# Reading a centrin minibinder, edit by edit

Our target is a putative eukaryotic centrin, a member of the EF-hand family of calcium-binding proteins. The site is mostly helical and spans both of its lobes, with hydrophobic patches bordered by acidic side chains.

Here is the target: MSARKPAARTSARRQGRPRVELTEDQRLEIKEAFDIFDSDKSGSIDKHELRVAMRAMGFDVSKNEILEIMENKDPDNTGSINFQAFQEVVGDKMAQRDPIEEIRKAFALFDDDHTGKISIKNLRRVARELGEAMTDDELQAMIDEFDTDKDGYISEAEFIAIMDPTQSV

And here is our starting binder, 72 residues long: GLERLREAVRAIKTKKQLRRVMRLYYRMYMRALRSGELEDPEIQREFDEIFADLERLFKRYRLFQKVKELVS

Predicted complex (target, then binder):
């Protein structure tokens, strides 16, 4: 079978990342997103609709990633993918959970002054290091949105809830 | 109406809520597109403003995801 190259790379990643089955609500969510763009009810959406449908599911996919998906899921080069293919792509992204230790490592990268919290100064530093053009107003809005106890910081518990939505239910 | 959509955007607190509101946005946008309502520049401008708010929220989650990918 033809999975030898992807299996080697995916095997290494799968060992470090647990998997959760999709709920019925998640399957309905995927169907809703697909149906928005399958307006003629042909059962398929084109490459441009796929990118927007992925954004409707909250995924920021590059043009190169879209091309990879089309290459894999549209082998006859029809220019479109069906619902089953869309559900497979999105479902895999939704079903994976990050190990708590990876989330805690990410938190520690923000919290380089070891206060146990993420400050606007931490956000500004990381945004600069990653080349993200974010204004102080945007960074402050991030704090304001996630700071439930209104102390001006993002706690580790709040960060975990951001990064693993299955825990924040 | 668009006011209810604006209220939904302002209430987003989680990534799950962001996804739900993104779908609501696109459902309303596609309906407006098919019905010809977007030919009215005021309606198009209202949709553009709401989309800009959603993009700002999406940008916030992108930063966290990039950091997580660094430690993976």
């Amino acid at each position: 079978m033809s999975a030898r190259k992807p299996a080697a790379r995916t095997s290494a990643r799968r060992q470090g990342r647990p998997r959760v089955e999709l709920t019925e609500d998640q399957r309905l969510e995927i169907k809703e997103a697909f149906d928005i763009f399958d307006s003629d009810k042909s059962g398929s959406i084109d490459k441009h609709e796929l990118r927007v449908a992925m954004r409707a599911m909250g995924f920021d996919v590059s043009k190169n990633e879209i091309l990879e998906i089309m290459e894999n899921k549209d082998p006859d080069n029809t220019g479109s993918i069906n619902f089953q293919a869309f559900q497979e792509v999105v479902g895999d992204k939704m079903a994976q959970r990050d190990p708590i230790e990876e989330i805690r490592k990410a938190f520690a990268l923000f919290d380089d002054d070891h206060t146990g919290k993420i400050s606007i100064k931490n956000l500004r530093r990381v945004a600069r290091e990653l080349g993200e053009a974010m204004t102080d107003d945007e960074l402050q809005a991030m704090i304001d949105e996630f700071d439930t106890d209104k102390d001006g910081y993002i706690s580790e518990a709040e960060f975990i809830a951001i990064m693993d939505p299955t825990q924040s239910v | 109406g668009l006011e209810r959509l604006r209220e939904a955007v302002r209430a987003i607190k989680t990534k799950k809520q962001l996804r739900r509101v993104m779908r609501l946005y696109y459902r309303m946008y596609m309906r407006a597109l098919r019905s010809g309502e977007l030919e009215d520049p005021e309606i198009q401008r209202e949709f553009d403003e709401i989309f800009a708010d959603l993009e700002r929220l999406f940008k916030r989650y992108r930063l966290f995801q990039k950091v997580k990918e660094l430690v993976s």

The binder's helix 2 lies against the target's N-terminal lobe, around I36, F37 and A56. Its helix 3 runs past the target's loop at G58 and into the C-terminal lobe, around F110, M142 and F146. All the structures and binding effects we discuss are computed, not measured, and may be mistaken.

Each trial is built on the best design so far and compared with it. We call that design the reference.

## 1. R60Y

We begin on helix 3 with R60Y, which gives a large predicted gain. The arginine touches target M142 and forms a salt bridge with E145. Tyrosine gives up the charge pair, stays against both residues, and also reaches target M134, A141 and F146. A broad ring seems to suit this largely hydrophobic patch. Elsewhere, binder K13 picks up target E145, and binder K15 makes a backbone hydrogen bond with target I162. This variant becomes the reference.

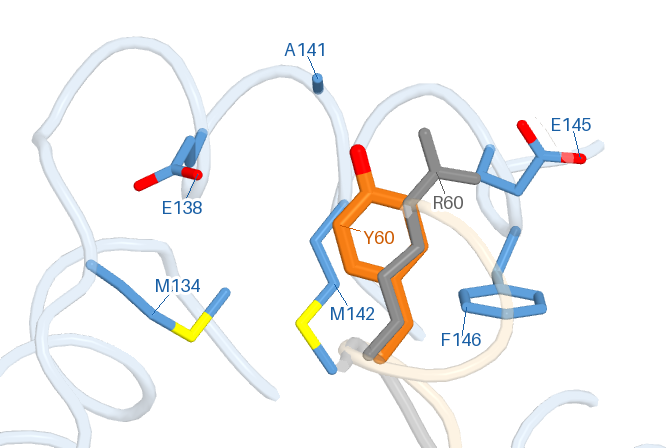
R60Y near target M134, A141, M142, E145 and F146, with the old side chain gray, the new one orange and target residues blue. Only one of the repeated predictions is pictured each time, with dashes for its possible hydrogen bonds; a bond that most other predictions lack is treated as absent in the text.

## 2. K15Y and R62G

Together, K15Y and R62G are predicted to strengthen binding. On helix 2, the tyrosine keeps the lysine's contacts with target I162 and M163, while also resting on target G58 and hydrogen-bonding to its backbone. One residue now links the two lobes. On helix 3, glycine surrenders the arginine's salt bridges to target D60 and E132. The tyrosine looks the likelier contributor, but we cannot separate the edits. We carry both forward.

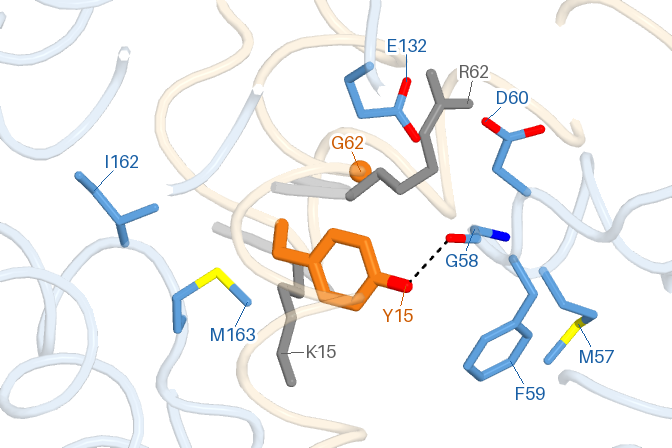
K15Y and R62G with target G58, D60, E132, I162 and M163.

## 3. Y15I and M30S

Next come Y15I and M30S, both on helix 2, and the result is a predicted loss. Isoleucine holds on to target I162 and M163 but no longer reaches G58. Further along, the methionine covers target I36 and F37, whereas the small, polar serine only grazes I36. Either retreat could account for the loss, and we keep the reference.

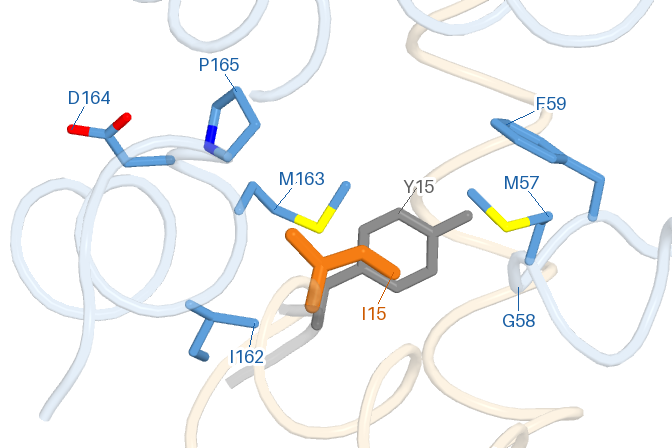
Y15I among target G58, F59, I162 and M163.

## 4. T14F and L57N

T14F with L57N is predicted to weaken binding greatly. In the reference, the binder's loop residue T14 rests on target I162, and its helix 3 residue L57 on target E145. The variant cannot be placed reliably, so we have no new contacts to read. Phenylalanine might crowd the loop, or asparagine, a poor helix former, might unsettle helix 3. Neither edit is kept.

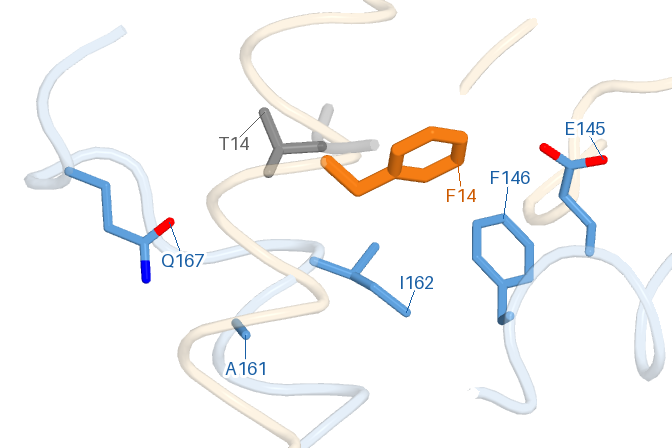
T14F laid onto the reference's pose, near target E145, F146 and I162.

## 5. M30F and K59R

The pair M30F and K59R is predicted to be neutral. Phenylalanine covers target I36 and F37, as methionine does. On helix 3, arginine repeats the lysine's salt bridge to target E138 and its hydrogen bond to the backbone of A133, though it leaves M134. Each swap preserves the character of the side chain, which plausibly explains why so little changes. The reference stands.

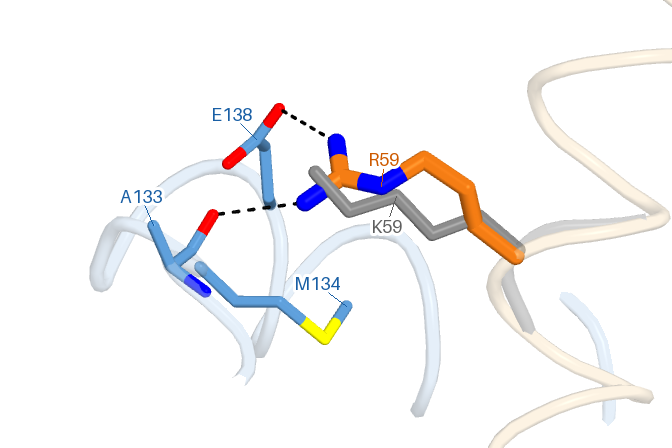
K59R beside target A133, M134 and E138.

## 6. Y60E

Y60E, on its own, is predicted to be deleterious. Glutamate still touches target M142 but loses the ring's contacts with M134, A141 and F146. It also puts a negative charge close to target E145. We can infer a cost from poorer packing, from repulsion, or from both. The binder keeps Y60.

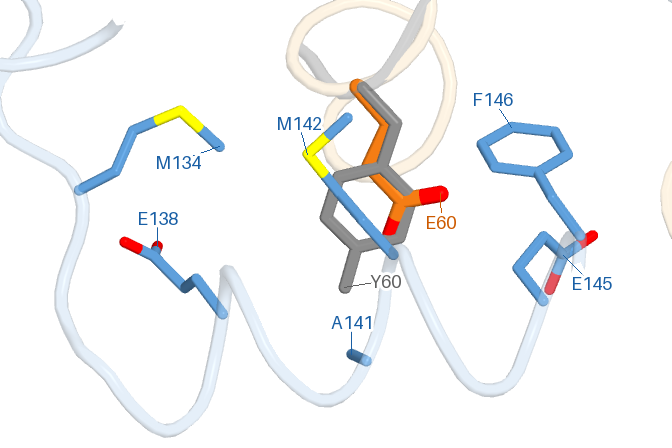
Y60E with target M134, A141, M142, E145 and F146.

## 7. Y15W and D53E

Now take Y15W with D53E, a combination predicted to weaken binding. Tryptophan still lies against target G58, but it loses the hydrogen bond to that backbone and the contact with target M163. Binder position 53, on helix 3, makes no lasting contact with either side chain. That points tentatively to position 15, where being aromatic may not be enough without a well-placed hydroxyl. We set both edits aside.

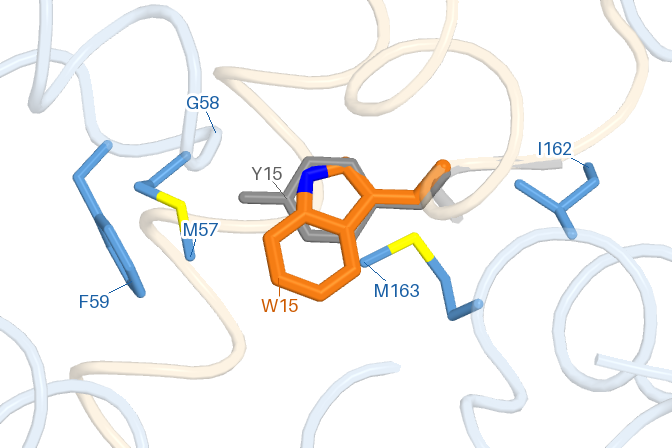
Y15W near target G58, I162 and M163.

## 8. F58W and V71W

F58W and V71W, both on helix 3, bring a large predicted loss. Binder W58 retains the contacts with target R55, G58, F59 and D60, and even adds a hydrogen bond to the backbone of target R55. Binder W71 keeps target K105 and L109 but loses E102 and A106. Perhaps tryptophan is too bulky for the valine's seat, although these contacts hardly explain so large a drop. The reference is unchanged.

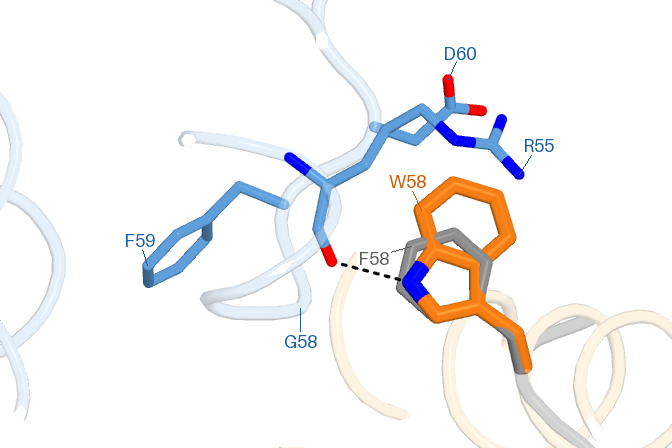
F58W against target R55, G58, F59 and D60.

## 9. K16F and L70M

K16F and L70M together are predicted to be strongly deleterious. In the reference, K16 on the binder's helix 2 donates a hydrogen bond to the backbone of target Q167, while L70 on helix 3 just brushes target L130. Phenylalanine's side chain cannot make that bond. But no dependable model of the complex emerges for this variant, so the cause remains open. We keep neither edit.

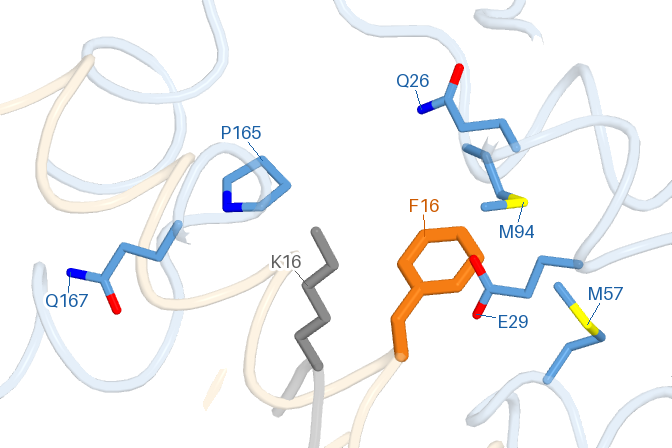
K16F laid onto the reference's pose, with target Q26, E29, P165 and Q167.

## 10. G62S and K68I

With G62S and K68I, both on helix 3, we see a predicted gain. Serine makes only glancing contact with target D60, though it may steady the helix relative to glycine. Isoleucine trades the lysine's salt bridge to target E102 for contact with I103, keeping A106 and M163. Those neighbors are nonpolar, so taking a charge out of their midst may help. We cannot assign the credit, and both edits enter the new reference.

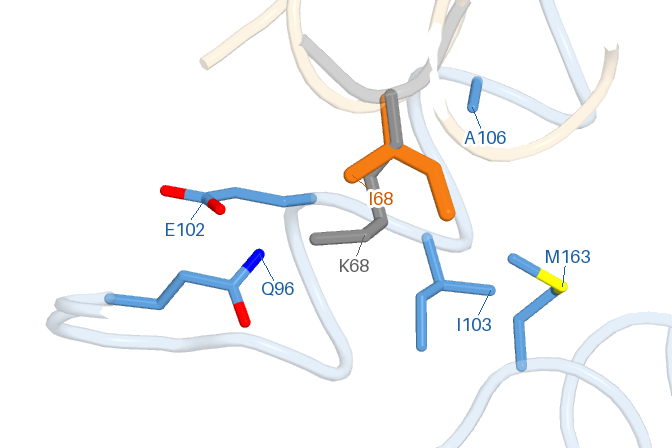
K68I among target E102, I103, A106 and M163.

## 11. K13R and R19E

K13R plus R19E produces a predicted loss. The binder's loop position 13 skims target I162 before and after. On helix 2, reversing the charge at position 19 replaces a salt bridge to target E29 with one to target R97. Binder K16 now pairs with E29 and lets go of target Q167 and V169. This reshuffling seems a poor exchange, though the charge reversal is not tested alone. We stay with the reference.

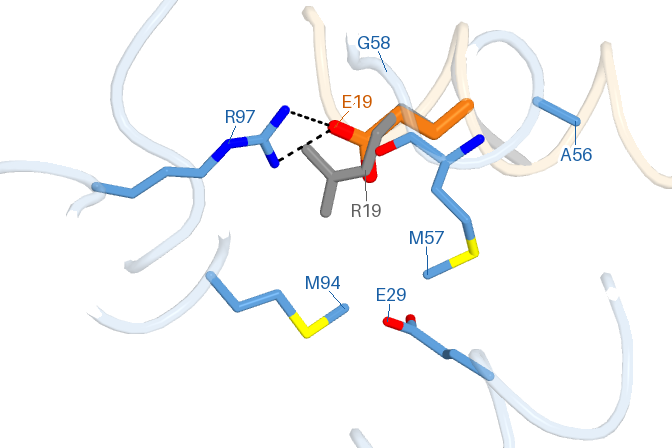
R19E with target E29, M57, G58 and R97.

## 12. L57A

The single edit L57A leaves predicted binding about the same. Alanine loses the leucine's contact with target E145, and binder R56 loses its salt bridge to that residue, so these interactions appear dispensable. Think back to trial 4: merely losing the leucine is unlikely to explain that result, which leaves T14F, something particular to asparagine, or their combination. The reference keeps L57.

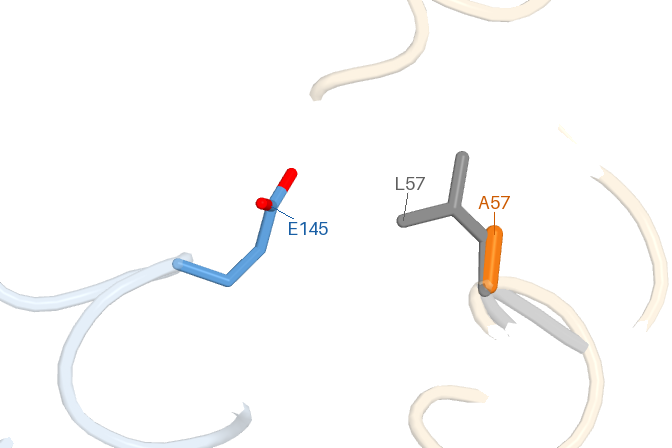
L57A next to target E145.

## 13. Y15T and R23Y

Y15T and R23Y are predicted to weaken binding. Threonine stays with target I162 and M163 but falls short of G58. Also on helix 2, binder Y23 keeps the arginine's neighbors, adds target M57 and hydrogen-bonds to target E29. However, it forfeits the salt bridges to E29 and E32. This acidic stretch may prefer a positive charge, or the broken link to G58 may be enough. Neither edit goes forward.

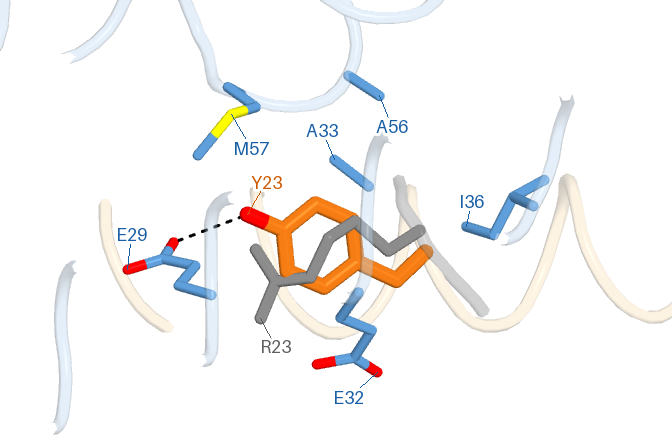
R23Y beside target E29, E32, A33, I36, A56 and M57.

## 14. V67T and I68N

V67T with I68N is predicted to be neutral. On helix 3, threonine has much the same shape as valine and keeps target A106, L109 and F110. Asparagine only skirts target E102, I103 and A106, and leaves M163. This qualifies our reading of trial 10: the predicted gain there may owe more to removing lysine, or to adding serine, than to isoleucine's packing. The reference stays as it is.

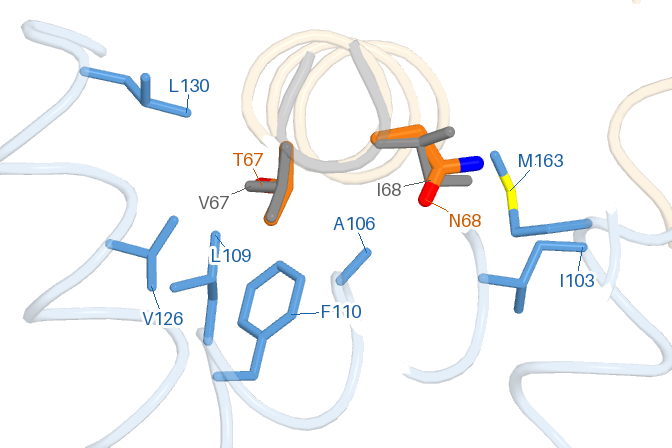
V67T and I68N with target I103, A106, L109, F110 and M163.

## 15. R34E and Y60H

Combining R34E and Y60H makes little predicted difference. On helix 2, glutamate loses the arginine's hydrogen bond to the backbone of target I36 and scarcely meets S39. Histidine gives up target M134 and E145 but still covers A141, M142 and F146. Notice that both rings tried at binder position 60 reach A141 and F146, while arginine and glutamate do not. That may be the part of the patch that matters. We retain the reference.

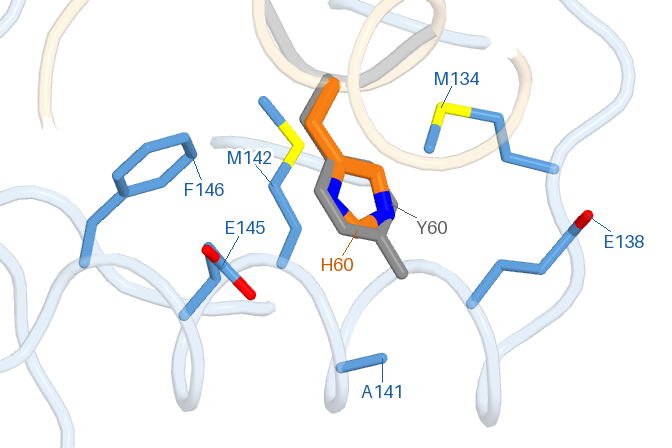
Y60H near target M134, A141, M142, E145 and F146.

## 16. Y15L and F58Q

For Y15L with F58Q, the outcome is a predicted loss. Leucine keeps target I162 and M163 but loses G58. Glutamine hydrogen-bonds to the backbone of target G58, yet drops the phenylalanine's contact with target R55. Binder R19 also loses its salt bridge to target E29. Removing either aromatic ring could loosen the hold around this loop, and we take neither edit forward.

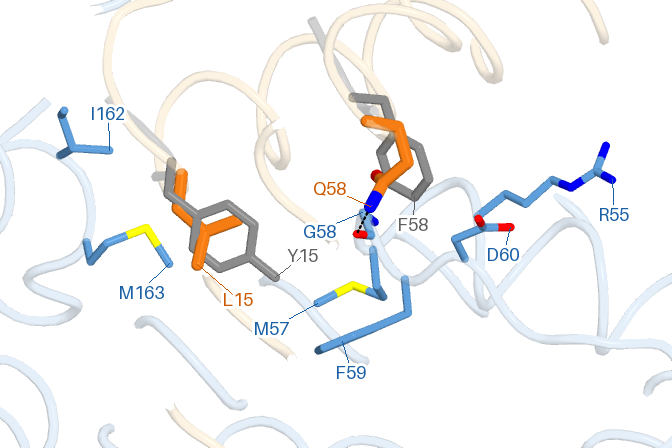
Y15L and F58Q around target R55, G58, D60, I162 and M163.

## 17. F64R and S72F

F64R and S72F are predicted to weaken binding sharply. In the reference, F64 on the binder's helix 3 sits among target F110, M142, F146, F159 and M163, and the binder's terminal S72 hydrogen-bonds to target E102. The variant's placement is too uncertain to interpret. Burying a charge in that hydrophobic pocket would be expected to cost a great deal, though S72F may contribute too. The reference holds.

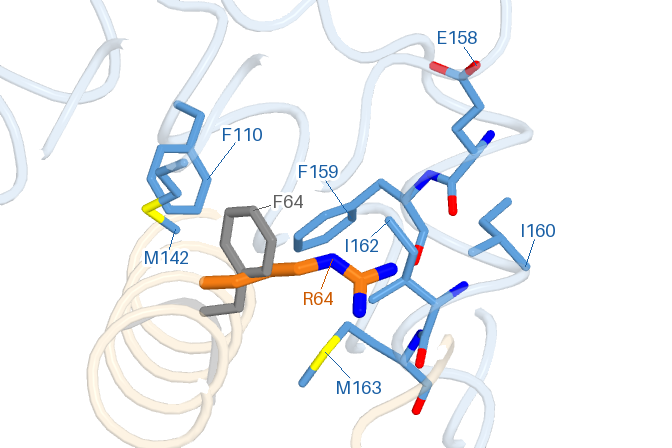
F64R laid onto the reference's pose, among target F110, M142, F159 and M163.

## 18. Q17D

Q17D, on helix 2, is predicted to be neutral. Glutamine has only a faint contact with target V169, and aspartate has none that persists. Binder K16 also slips off V169, and binder L63 off target A127, at no evident cost. Position 17 seems peripheral, and the edit is not adopted.

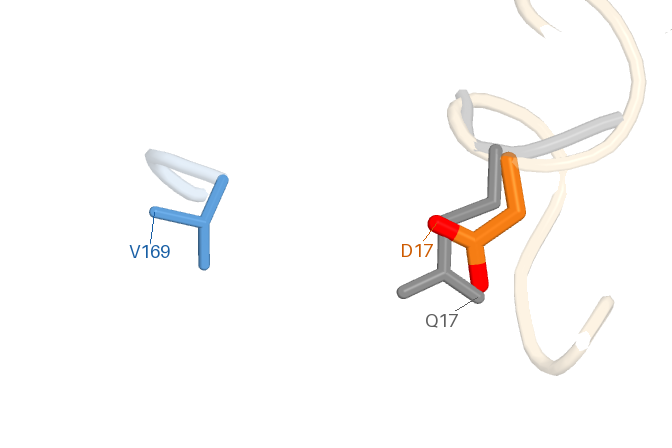
Q17D beside target V169.

## What the predictions favor

The best design overall is the reference from trial 10. It differs from the start by K15Y, R60Y, R62S and K68I, with a large predicted gain and a confidently modelled interface.

Here is its sequence: GLERLREAVRAIKTYKQLRRVMRLYYRMYMRALRSGELEDPEIQREFDEIFADLERLFKYYSLFQKVIELVS

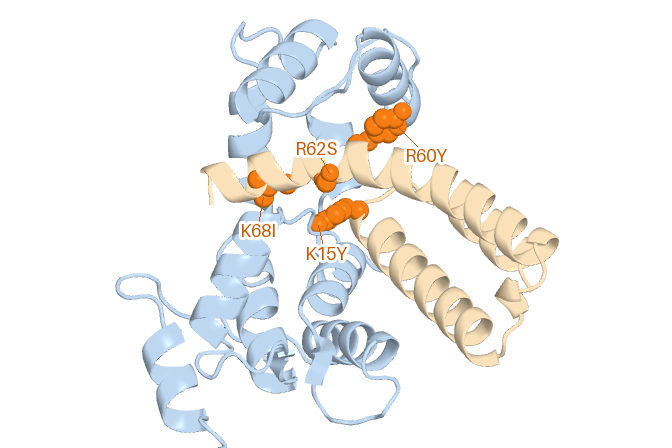
The whole final complex, with the target pale blue, the binder pale orange and side chains that differ from the start as orange spheres.

So what does this centrin want? Most clearly, the predictions favor a ring at binder position 60, lying across target A141, M142 and F146. Tyrosine has the direct evidence, and histidine appears tolerated. They also favor tyrosine at binder position 15, linking the lobes. Every replacement loses its hydrogen bond to target G58 and comes with a predicted loss, although always alongside another edit.

Around these, the modelled interface rests on binder F64 in the hydrophobic pocket, F58 against the target's loop, and compact side chains at 67 and 71. The binder's R19 and R23 supply positive charge opposite target E29 and E32. Serine at binder position 62 with an uncharged residue at 68 is favored as a combination, while positions 17 and 57 allow some freedom.

The predictions argue against an acid at binder position 60. Less directly, because the edits come in pairs, they also warn against an acid at 19, a charge at 64, and bulky aromatics at 14, 16 or 71. The favored binder fits nonpolar side chains to the hydrophobic patches and keeps its positive charges for their acidic rims.